Client: The target is a lipoyl-binding domain-containing protein from a Deltaproteobacteria bacterium, and the binder is a 67-residue minibinder.
Target sequence: MLQYNLKIGNNTKQIRADLDLESGKGTIETGDSKFQIGFQQITAGLYRLTVSGQAYNVRVDGNGKGKFIFVNGNTYSVEDVPPLKARPSRGKTILESPGEVTPPMPSVVVRVLVKEGDHVEKGQGLVVVTAMKMETTLKAPYSGTIRRINTAPEAKVMPGDILVEIEPEEQRHE
Starting binder sequence: SNSLEEFFKSLKKALEEGKPSEEALVLAPLFAVVYAIETGQEEKIEEIAEEVLKEASKIIEEFEKNN

Backbone model:
């Protein structure tokens, strides 16, 4: 159970959330309103969120990149035919060439977990960054050898900055 | 693209299109849960939800001030 008091303008709103992570279902109460909520993984990195019958699609990868798409009753198009439609748009992106270790948002580097010359495995932590008081560990998108580290603790970094360069051990063959 | 940035951008747009602020605010903790799971931060879900909620509340406050 999660409980927060948030100040919005001159008012404080209490938010109480009870969400079962295994079923992906729960409720949120805010003031006098109560919402039935849920989330469901549709496929890797793609989730459907539900708030009182309204559905929303969210795509998030392991480095925090992705999209949020309103599905019903909104002006945003429902997309999602997974653009994995063969060509990999995102799936393309997911097809990975991945090569890029970049922060998902404007961040500050907390620490670097590797050194030039280190061997790393896909999914191994490389750099810890913080944004909005959250630490995020940026992970290796594939296995390989650290060729260059382009950042340092306390550095301010932006999406698109390549923080670590990895020489692939072997192209992801698969 | 940064999914946190995309979420907040979409939140602003939904507010501009008439979504009630309370419903918009409720999306923040749901998104935070998914974000935490996919980024391997499940043990920090409550912290992430709090921070996403705080940012969402700032967006809502700014929207209401400008309307």
């Amino acid at each position: 159970m999660l409980q927060y008091n948030l100040k919005i303008g001159n008012n404080t709103k209490q938010i109480r959330a009870d969400l079962d992570l295994e079923s992906g279902k729960g409720t949120i109460e805010t003031g006098d309103s109560k919402f039935q909520i849920g989330f469901q993984q549709i496929t890797a990195g793609l989730y459907r969120l539900t708030v009182s019958g309204q559905a929303y699609n969210v795509r998030v990868d392991g480095n925090g990149k992705g999209k949020f798409i309103f599905v019903n009753g909104n002006t945003y198009s429902v997309e999602d035919v997974p653009p994995l439609k063969a060509r990999p748009s995102r799936g393309k992106t997911i097809l990975e060439s991945p090569g890029e270790v970049t922060p998902p948002m404007p961040s500050v580097v907390v620490r670097v977990l590797v050194k030039e010359g280190d061997h790393v495995e896909k999914g191994q932590g490389l750099v810890v960054v913080t944004a909005m008081k959250m630490e995020t560990t940026l992970k290796a998108p594939y296995s390989g050898t650290i060729r260059r580290i382009n950042t340092a603790p306390e550095a301010k970094v932006m999406p698109g900055d390549i923080l670590v360069e990895i020489e692939p051990e072997e192209q992801r063959h698969e | 693209s940064n999914s946190l940035e995309e979420f907040f951008k979409s939140l602003k747009k939904a507010l501009e299109e008439g979504k009630p602020s309370e419903e918009a605010l409720v999306l923040a903790p749901l998104f935070a849960v998914v974000y935490a799971i996919e980024t391997g931060q499940e043990e920090k879900i409550e912290e992430i939800a709090e921070e996403v909620l705080k940012e969402a509340s700032k967006i809502i406050e700014e929207f209401e001030k400008n309307n």
Every structure and outcome here comes from a structure prediction model's view of the interface; none has been tested by experiment.

Client: The first variant is S1D/F8N/E51R/L53Y. What do these four substitutions do?

Consultant: Together they are predicted to be strongly deleterious, and the model no longer places the binder with confidence. In the starting design, binder Leu53, on helix 3, sits against target Tyr4, Leu6 and Ile15. Glu51 lies by Met132 and Lys133, Phe8 covers Met132, and Ser1 makes a backbone hydrogen bond with Gly66. One likely problem is Arg51, which brings positive charge towards Lys133, though the four effects can't be separated.

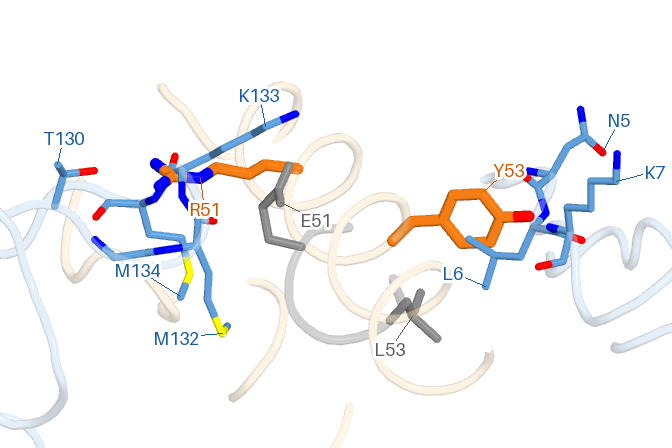
Binder substitutions L53Y and E51R, laid onto the earlier design's pose, near target Leu6, Met132 and Lys133; old side chains are gray, new ones orange and target residues blue. Throughout, dashed lines are the polar contacts of just the one model drawn; the description keeps to bonds found in a majority of the models.

Client: Next is F7A/P29L/L30A/Q41D, again on the starting design. How does it fare?

Consultant: This variant, too, is predicted to be strongly deleterious, with no reliable placement. Before the change, Phe7 rests on target Phe68, Pro29 on Ile28, and Leu30 on Ile37 and Leu49, while Gln41 only grazes Glu135 and Thr136. Ala7 and Ala30 are much smaller than the residues they replace, so lost hydrophobic surface may be part of the cause.

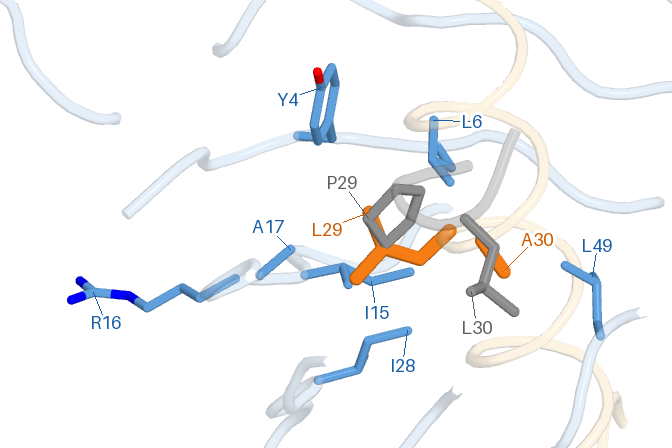
Binder substitutions L30A and P29L near target Ile28 and Leu49.

Client: What about E38K/I60V?

Consultant: The pair is predicted to be strongly deleterious. Glu38, on helix 2, hydrogen-bonds to target Tyr47 and packs against it and Val60; Ile60, on helix 3, has no lasting contact. The variant has no dependable pose, so its new contacts can't be read. Reversing the charge at 38 looks the more drastic change, but the model doesn't test it alone.

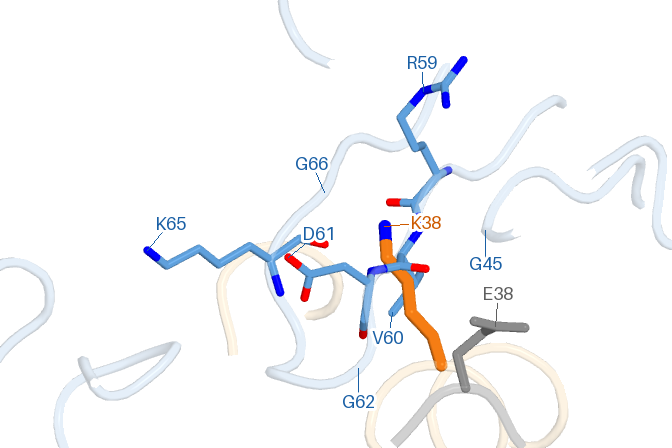
Binder substitution E38K, laid onto the earlier design's pose, near target Gly45, Val60 and Asp61.

Client: And F7L/I48W?

Consultant: Strongly deleterious, according to the prediction, and the binder's position becomes uncertain. Phe7 covers target Phe68 and Ile48 covers Met134 in the running best, which is still the starting design. Both replacements are hydrophobic, so the old contacts alone don't explain so large a loss.

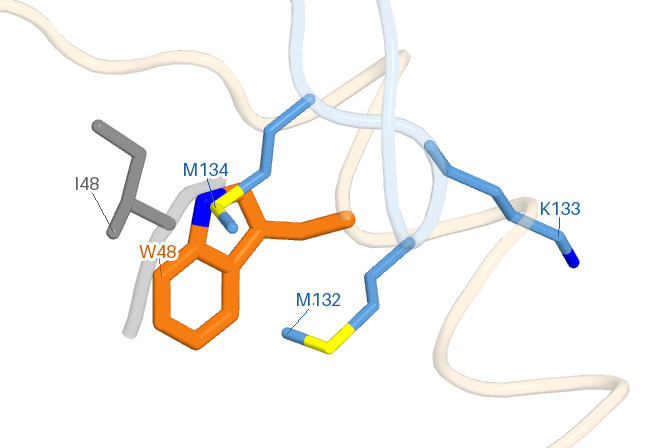
Binder substitution I48W, laid onto the earlier design's pose, near target Met132, Lys133 and Met134.

Client: The next variant is L30Y/E46D. Does it change the picture?

Consultant: It is predicted to be strongly deleterious, and again no trustworthy pose emerges. Leu30 fills a hydrophobic spot between target Ile37 and Leu49. Tyr is bulkier and carries a polar hydroxyl, which may suit that spot poorly. Glu46 has only a glancing contact with Tyr4, and Asp keeps its charge.

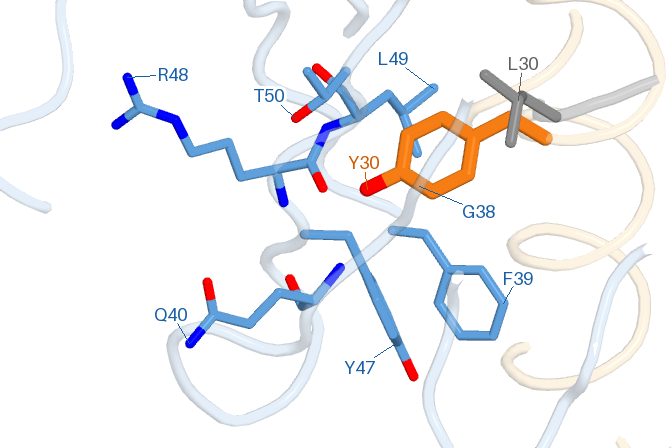
Binder substitution L30Y, laid onto the earlier design's pose, near target Phe39, Tyr47 and Leu49.

Client: Now S3D/K13A/E23K/I48L, with edits on all three helices.

Consultant: The combination is predicted to be strongly deleterious, and the model can't settle on a pose. Ser3 contributes most of the contacts at stake: it packs on target Val60 and Gly66 and hydrogen-bonds to Gly64 through both its backbone and its side chain. Glu23 packs on Phe35 and Ile48 on Met134, while the binder's own Lys13 has no steady partner. Nothing here shows which substitution does the damage.

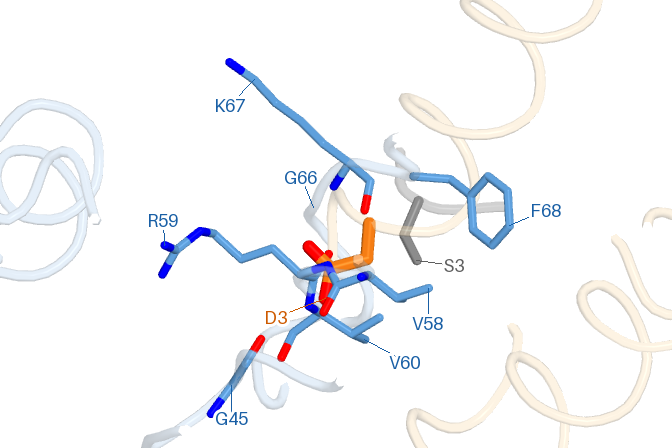
Binder substitution S3D, laid onto the earlier design's pose, near target Val60, Gly66 and Lys67.

Client: How does F8L/F31Y compare with the running best?

Consultant: It is predicted to be deleterious, though less severely than the variants so far, and its pose can be read. Leu8 loses Phe8's contact with target Met132. Tyr31 keeps Val58 but exchanges Phe68 for Leu49. Elsewhere, Glu22 gains Thr30, while Ser1 and Ser3 lose their backbone hydrogen bonds with Gly66 and Gly64, and Ser3 also leaves Val60. The added hydroxyl at 31 may sit awkwardly among hydrophobic neighbors.

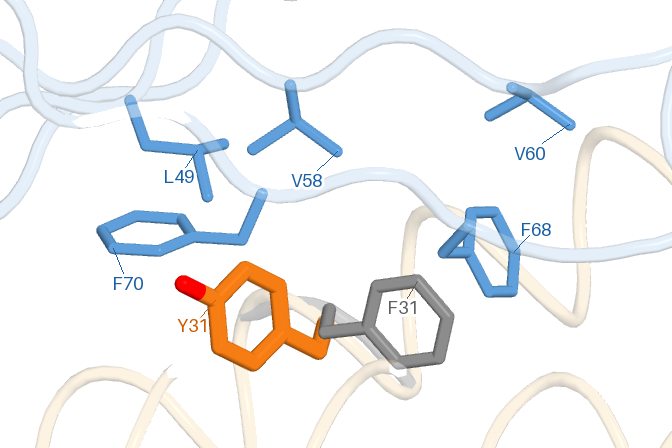
Binder substitution F31Y near target Leu49, Val58 and Phe68.

Client: Position 38 returns in E38I/E46D. What happens with Ile there?

Consultant: This variant is predicted to be strongly deleterious, with no confident placement. Ile can't replace the hydrogen bond that Glu38 makes to target Tyr47, which may contribute. E46D comes along here as it does with L30Y, so its share remains unknown.

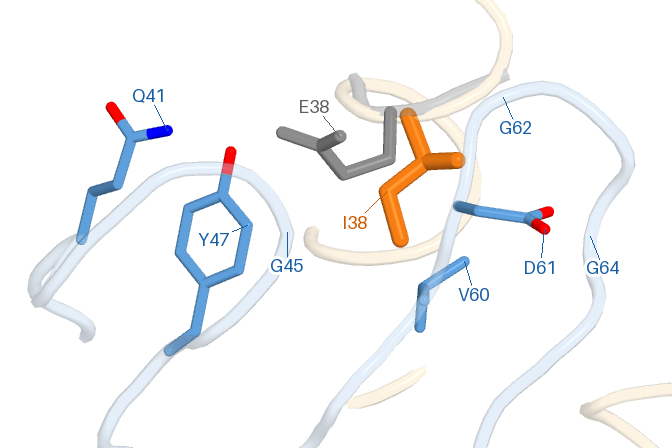
Binder substitution E38I, laid onto the earlier design's pose, near target Gly45, Tyr47 and Val60.

Client: N2Q/K9R looks gentler on paper. Is it?

Consultant: It is still predicted to be deleterious, by a moderate margin. The side chain of Asn2 hydrogen-bonds to the backbone of target Pro104; Gln2 keeps no steady contact. Residue 9 has none before or after. The whole pose shifts: Phe31 gains Leu49 and Glu38 gains the backbone of Gly45, but Ser1 and Ser3 lose their backbone hydrogen bonds and Ser3 leaves Val60. The longer Gln may fit less well beside Pro104.

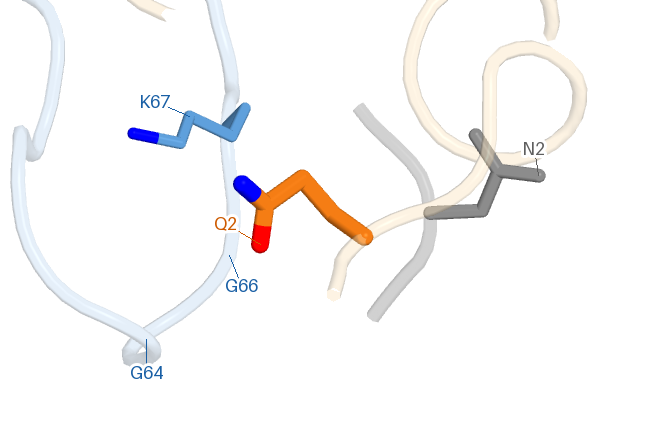
Binder substitution N2Q, with the old binder laid onto the new pose, near target Gly64, Gly66 and Lys67.

Client: Then comes S3A/P29F.

Consultant: The pair is predicted to be strongly beneficial, so it is carried forward as the running best. Pro29 touches only target Ile28, whereas Phe29, near the start of helix 2, reaches Leu2, Tyr4, Ala17, Ile28 and Ile37. Ala3 gives up the side-chain hydrogen bond to Gly64 but keeps the backbone one, along with its packing on Val60 and Gly66. Glu22 gains Thr30, Glu38 gains Asp61, Glu42 gains Leu21, and Leu27 loses Val51. The large aromatic ring probably helps by covering more hydrophobic surface, though S3A isn't tested separately.

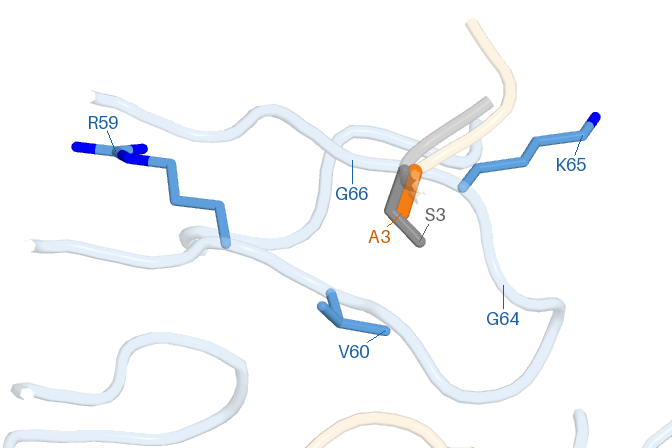
Binder substitution S3A, with the old binder laid onto the new pose, near target Val60, Gly64 and Gly66.

Client: On that new background, what does S57A/E61D do?

Consultant: It is predicted to be neutral, so the running best stays as it is. Ala57 still packs on target Ile8. Asp61 also keeps Ile8 and its side-chain hydrogen bond to the backbone of Gly9, losing only some packing on Gly9. Leu27 exchanges Phe68 for Val51, and Phe29 adds Leu19. With the same charge at 61 and the main contacts intact, a small effect makes sense.

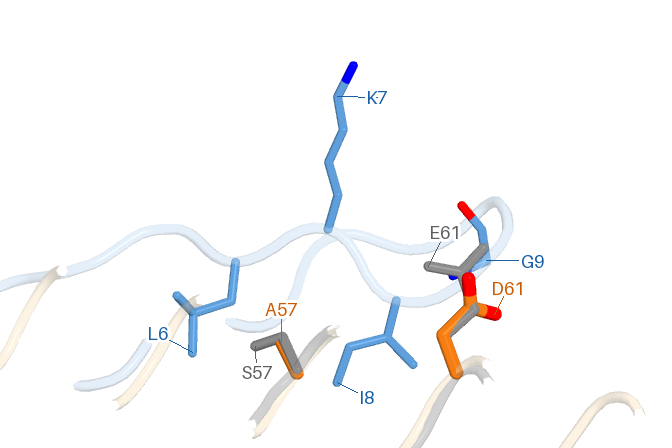
Binder substitutions E61D and S57A, with the old binder laid onto the new pose, near target Ile8 and Gly9.

Client: And E22L/E38K/T39E/L53R?

Consultant: That variant is predicted to be strongly deleterious, and confidence in the pose is gone. In the running best, Glu22 forms a salt bridge with target Lys13, Glu38 hydrogen-bonds to Tyr47, and Leu53 packs on Tyr4 and Leu6. Thr39 makes only light contact around Val60 to Gly64. Leu22 can't form the salt bridge, one plausible loss among several.

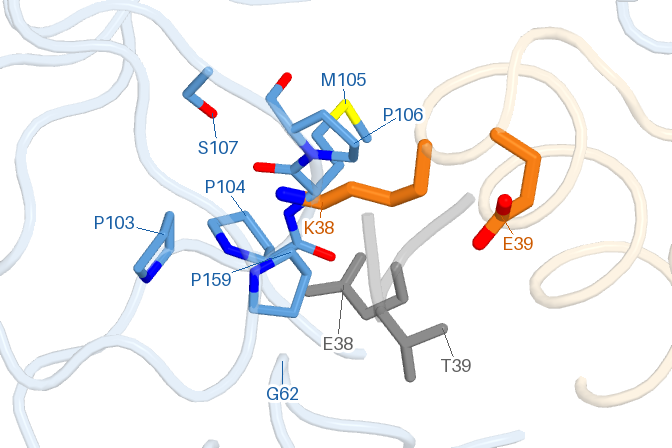
Binder substitutions E38K and T39E, laid onto the earlier design's pose, near target Gly62, Pro103 and Pro104.

Client: What if Lys38 is combined with S1T/E22A/V34A instead, as S1T/E22A/V34A/E38K?

Consultant: It is predicted to be strongly deleterious, but this time the contacts are visible. Lys38 still packs on target Tyr47, Val60 and Asp61 and adds Gly45, yet the hydrogen bond to Tyr47 disappears. Ala22 keeps Phe35 but loses Thr30 and the salt bridge with Lys13. Ala34 holds on to Phe39 and Tyr47, while Thr1 loses Gly66. As the pose shifts, Ala3 and Ala14 lose packing, and Phe29 gains Leu19. Lost polar interactions at 22 and 38 may both matter.

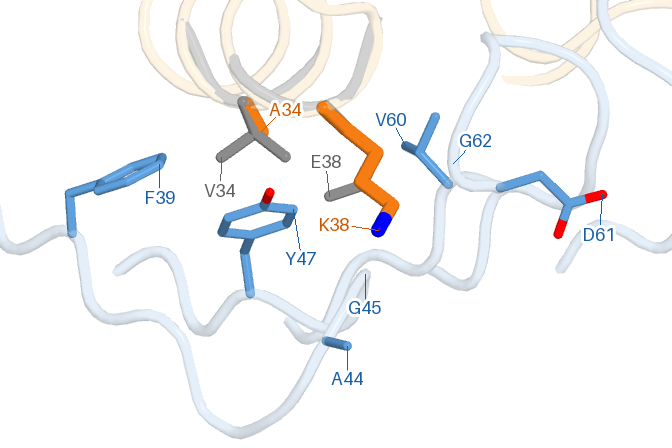
Binder substitutions E38K and V34A, with the old binder laid onto the new pose, near target Phe39, Tyr47 and Asp61.

Client: V26E/L30E places two acids on helix 2. How is it received?

Consultant: As strongly deleterious, by the model's prediction, with no usable pose. Val26 packs on target Ile28, Phe35 and Val51, and Leu30 on Ile37 and Leu49. Negative charge is a poor match for such hydrophobic surroundings, which probably explains much of the loss.

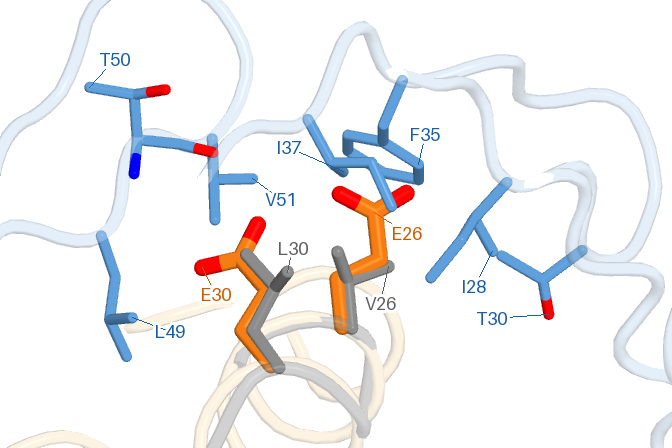
Binder substitutions V26E and L30E, laid onto the earlier design's pose, near target Ile28, Ile37 and Val51.

Client: Does K19Q/L27F do any better, given that Phe is the new residue at 29?

Consultant: No, it is predicted to be deleterious, moderately so. Phe27 keeps target Tyr56 and gains Leu49 and Val51, but gives up Phe68 and Phe70. Gln19 keeps its hydrogen bond to Tyr56 while losing the one to Gln54 and the packing on Tyr56 and Phe70. Phe31 also leaves Phe68. The larger ring may push contacts away from that aromatic patch.

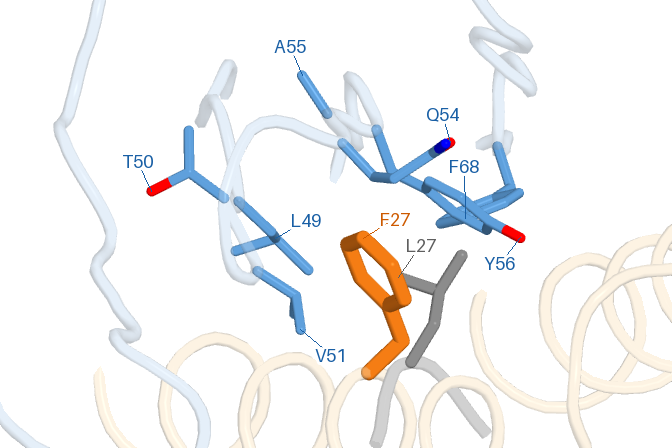
Binder substitution L27F near target Val51, Tyr56 and Phe68.

Client: Another Phe appears in V33F/E46I. What is the verdict there?

Consultant: This one is predicted to be deleterious, despite more packing at 33. Phe33 keeps target Leu19 and Phe39 and adds Leu2, Tyr4 and Leu21. Ile46 packs on Tyr4 but loses Leu2 and the hydrogen bond from its backbone to Tyr4. Phe29, Leu30 and Glu38 each gain a contact, yet Glu22 loses its salt bridge with Lys13 and Leu25 loses Leu6 and Ile15. Phe33's bulk may disturb its neighbors.

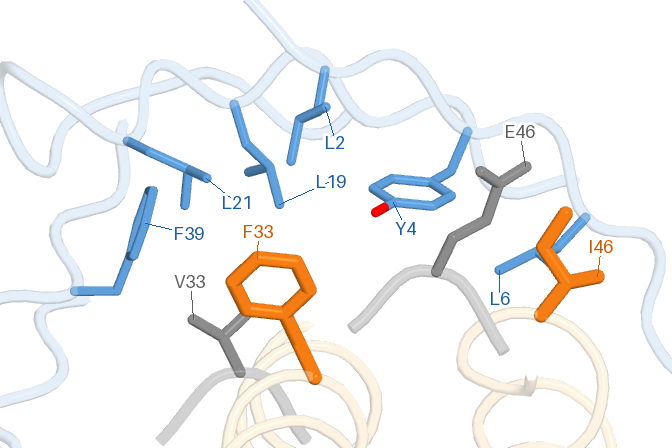
Binder substitutions V33F and E46I near target Leu2, Tyr4 and Leu19.

Client: What about L4M/E6R/E22D/Y35W?

Consultant: The set is predicted to be beneficial, and all four substitutions join the running best. Asp22 keeps the salt bridge with target Lys13 and the packing on Thr30 and Phe35, and adds a hydrogen bond to Thr30. Trp35 has only slight contact with Val60, Arg6 loses Lys67, and residue 4 has no steady contact either way. Leu27 regains Val51, Phe31 gains Val60, and Glu38 adds a hydrogen bond to the backbone of Gly45. Against that, Ser1 and Ala3 lose their backbone hydrogen bonds. The extra polar contact at 22 may help, but the credit can't be assigned.

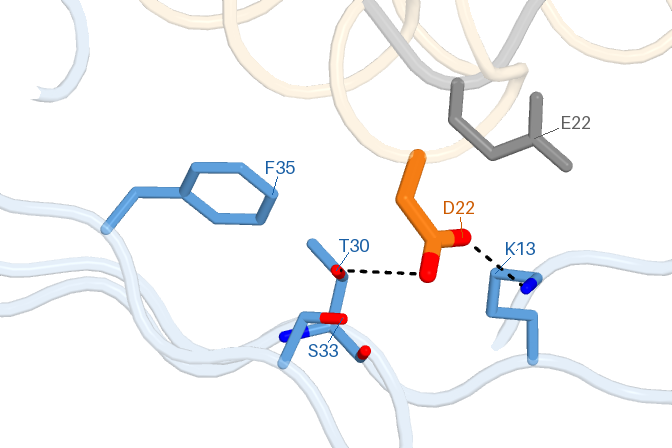
Binder substitution E22D near target Lys13, Thr30 and Phe35.

Client: And D22E/L30Y/I37K/L53I, on top of that?

Consultant: It is predicted to be strongly deleterious, and the confident pose vanishes. Asp22 engages target Lys13 and Thr30, Leu30 packs on Ile37 and Leu49, Ile37 of the binder packs on Phe39, and Leu53 packs on Tyr4 and Leu6. Lys37 puts a charge where a hydrophobic side chain was, a likely contributor, though four changes arrive at once.

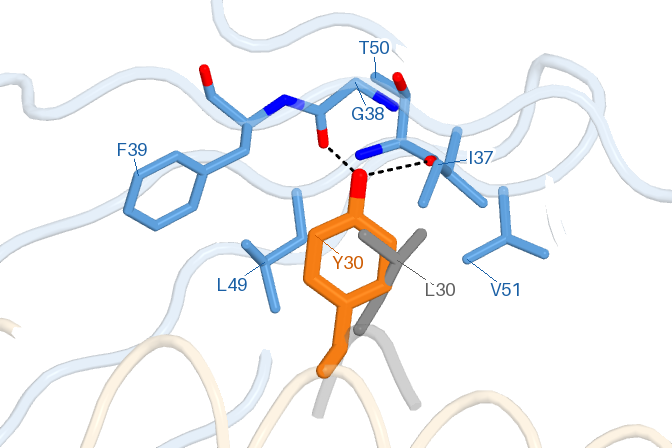
Binder substitution L30Y near target Ile37, Phe39 and Leu49.

Client: Which design ends up best?

Consultant: The variant carrying S3A/P29F plus L4M/E6R/E22D/Y35W stays on top, and it is predicted to be a strongly beneficial change from the start.
Final binder sequence: SNAMERFFKSLKKALEEGKPSDEALVLAFLFAVVWAIETGQEEKIEEIAEEVLKEASKIIEEFEKNN

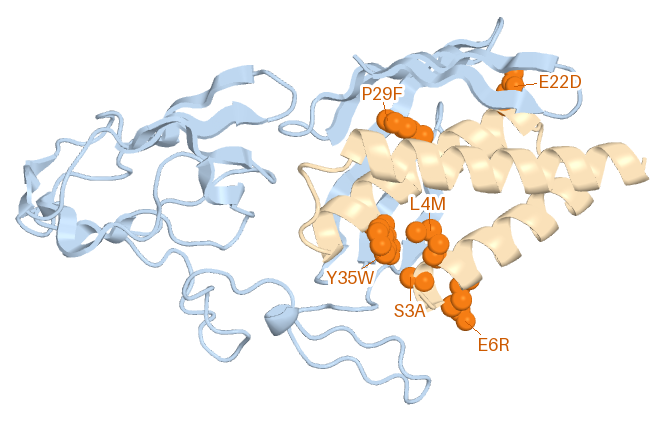
The whole final complex, with the target pale blue, the binder pale orange and the side chains that differ from the start shown as orange spheres.

Client: So what does this target want from a binder?

Consultant: The predictions favor a hydrophobic helix 2 laid across the target's strands. Val26, Leu30, Val33, Val34 and Ile37 cover a surface that includes Ile28, Ile37, Phe39, Leu49 and Val51. At 30, Ala, Tyr and Glu all appear in strongly deleterious variants, so Leu is the safest choice, though never tested alone. Phe29 suits the pocket around Leu2, Tyr4, Ala17, Ile28 and Ile37, but extra bulk isn't welcome everywhere: Phe at 27 or 33 comes with a predicted loss.

Polar residues matter at the edges. An acid at 22 can pair with target Lys13, and the best design has Asp there; Leu and Ala occur only in losing combinations. Glu38 serves Tyr47 and the backbone of Gly45, and every variant with Lys or Ile there is predicted to be strongly deleterious. On helix 3, Leu53 should stay hydrophobic against Tyr4 and Leu6, since Tyr, Arg and even Ile coincide with large losses. Positions 57 and 61 tolerate small changes that keep their contacts with Ile8 and Gly9.

What to avoid, then, is charge within the hydrophobic face, loss of the acids at 22 and 38, and added bulk without room for it. Most of these substitutions are tested in groups, so each lesson is a lead to check one change at a time.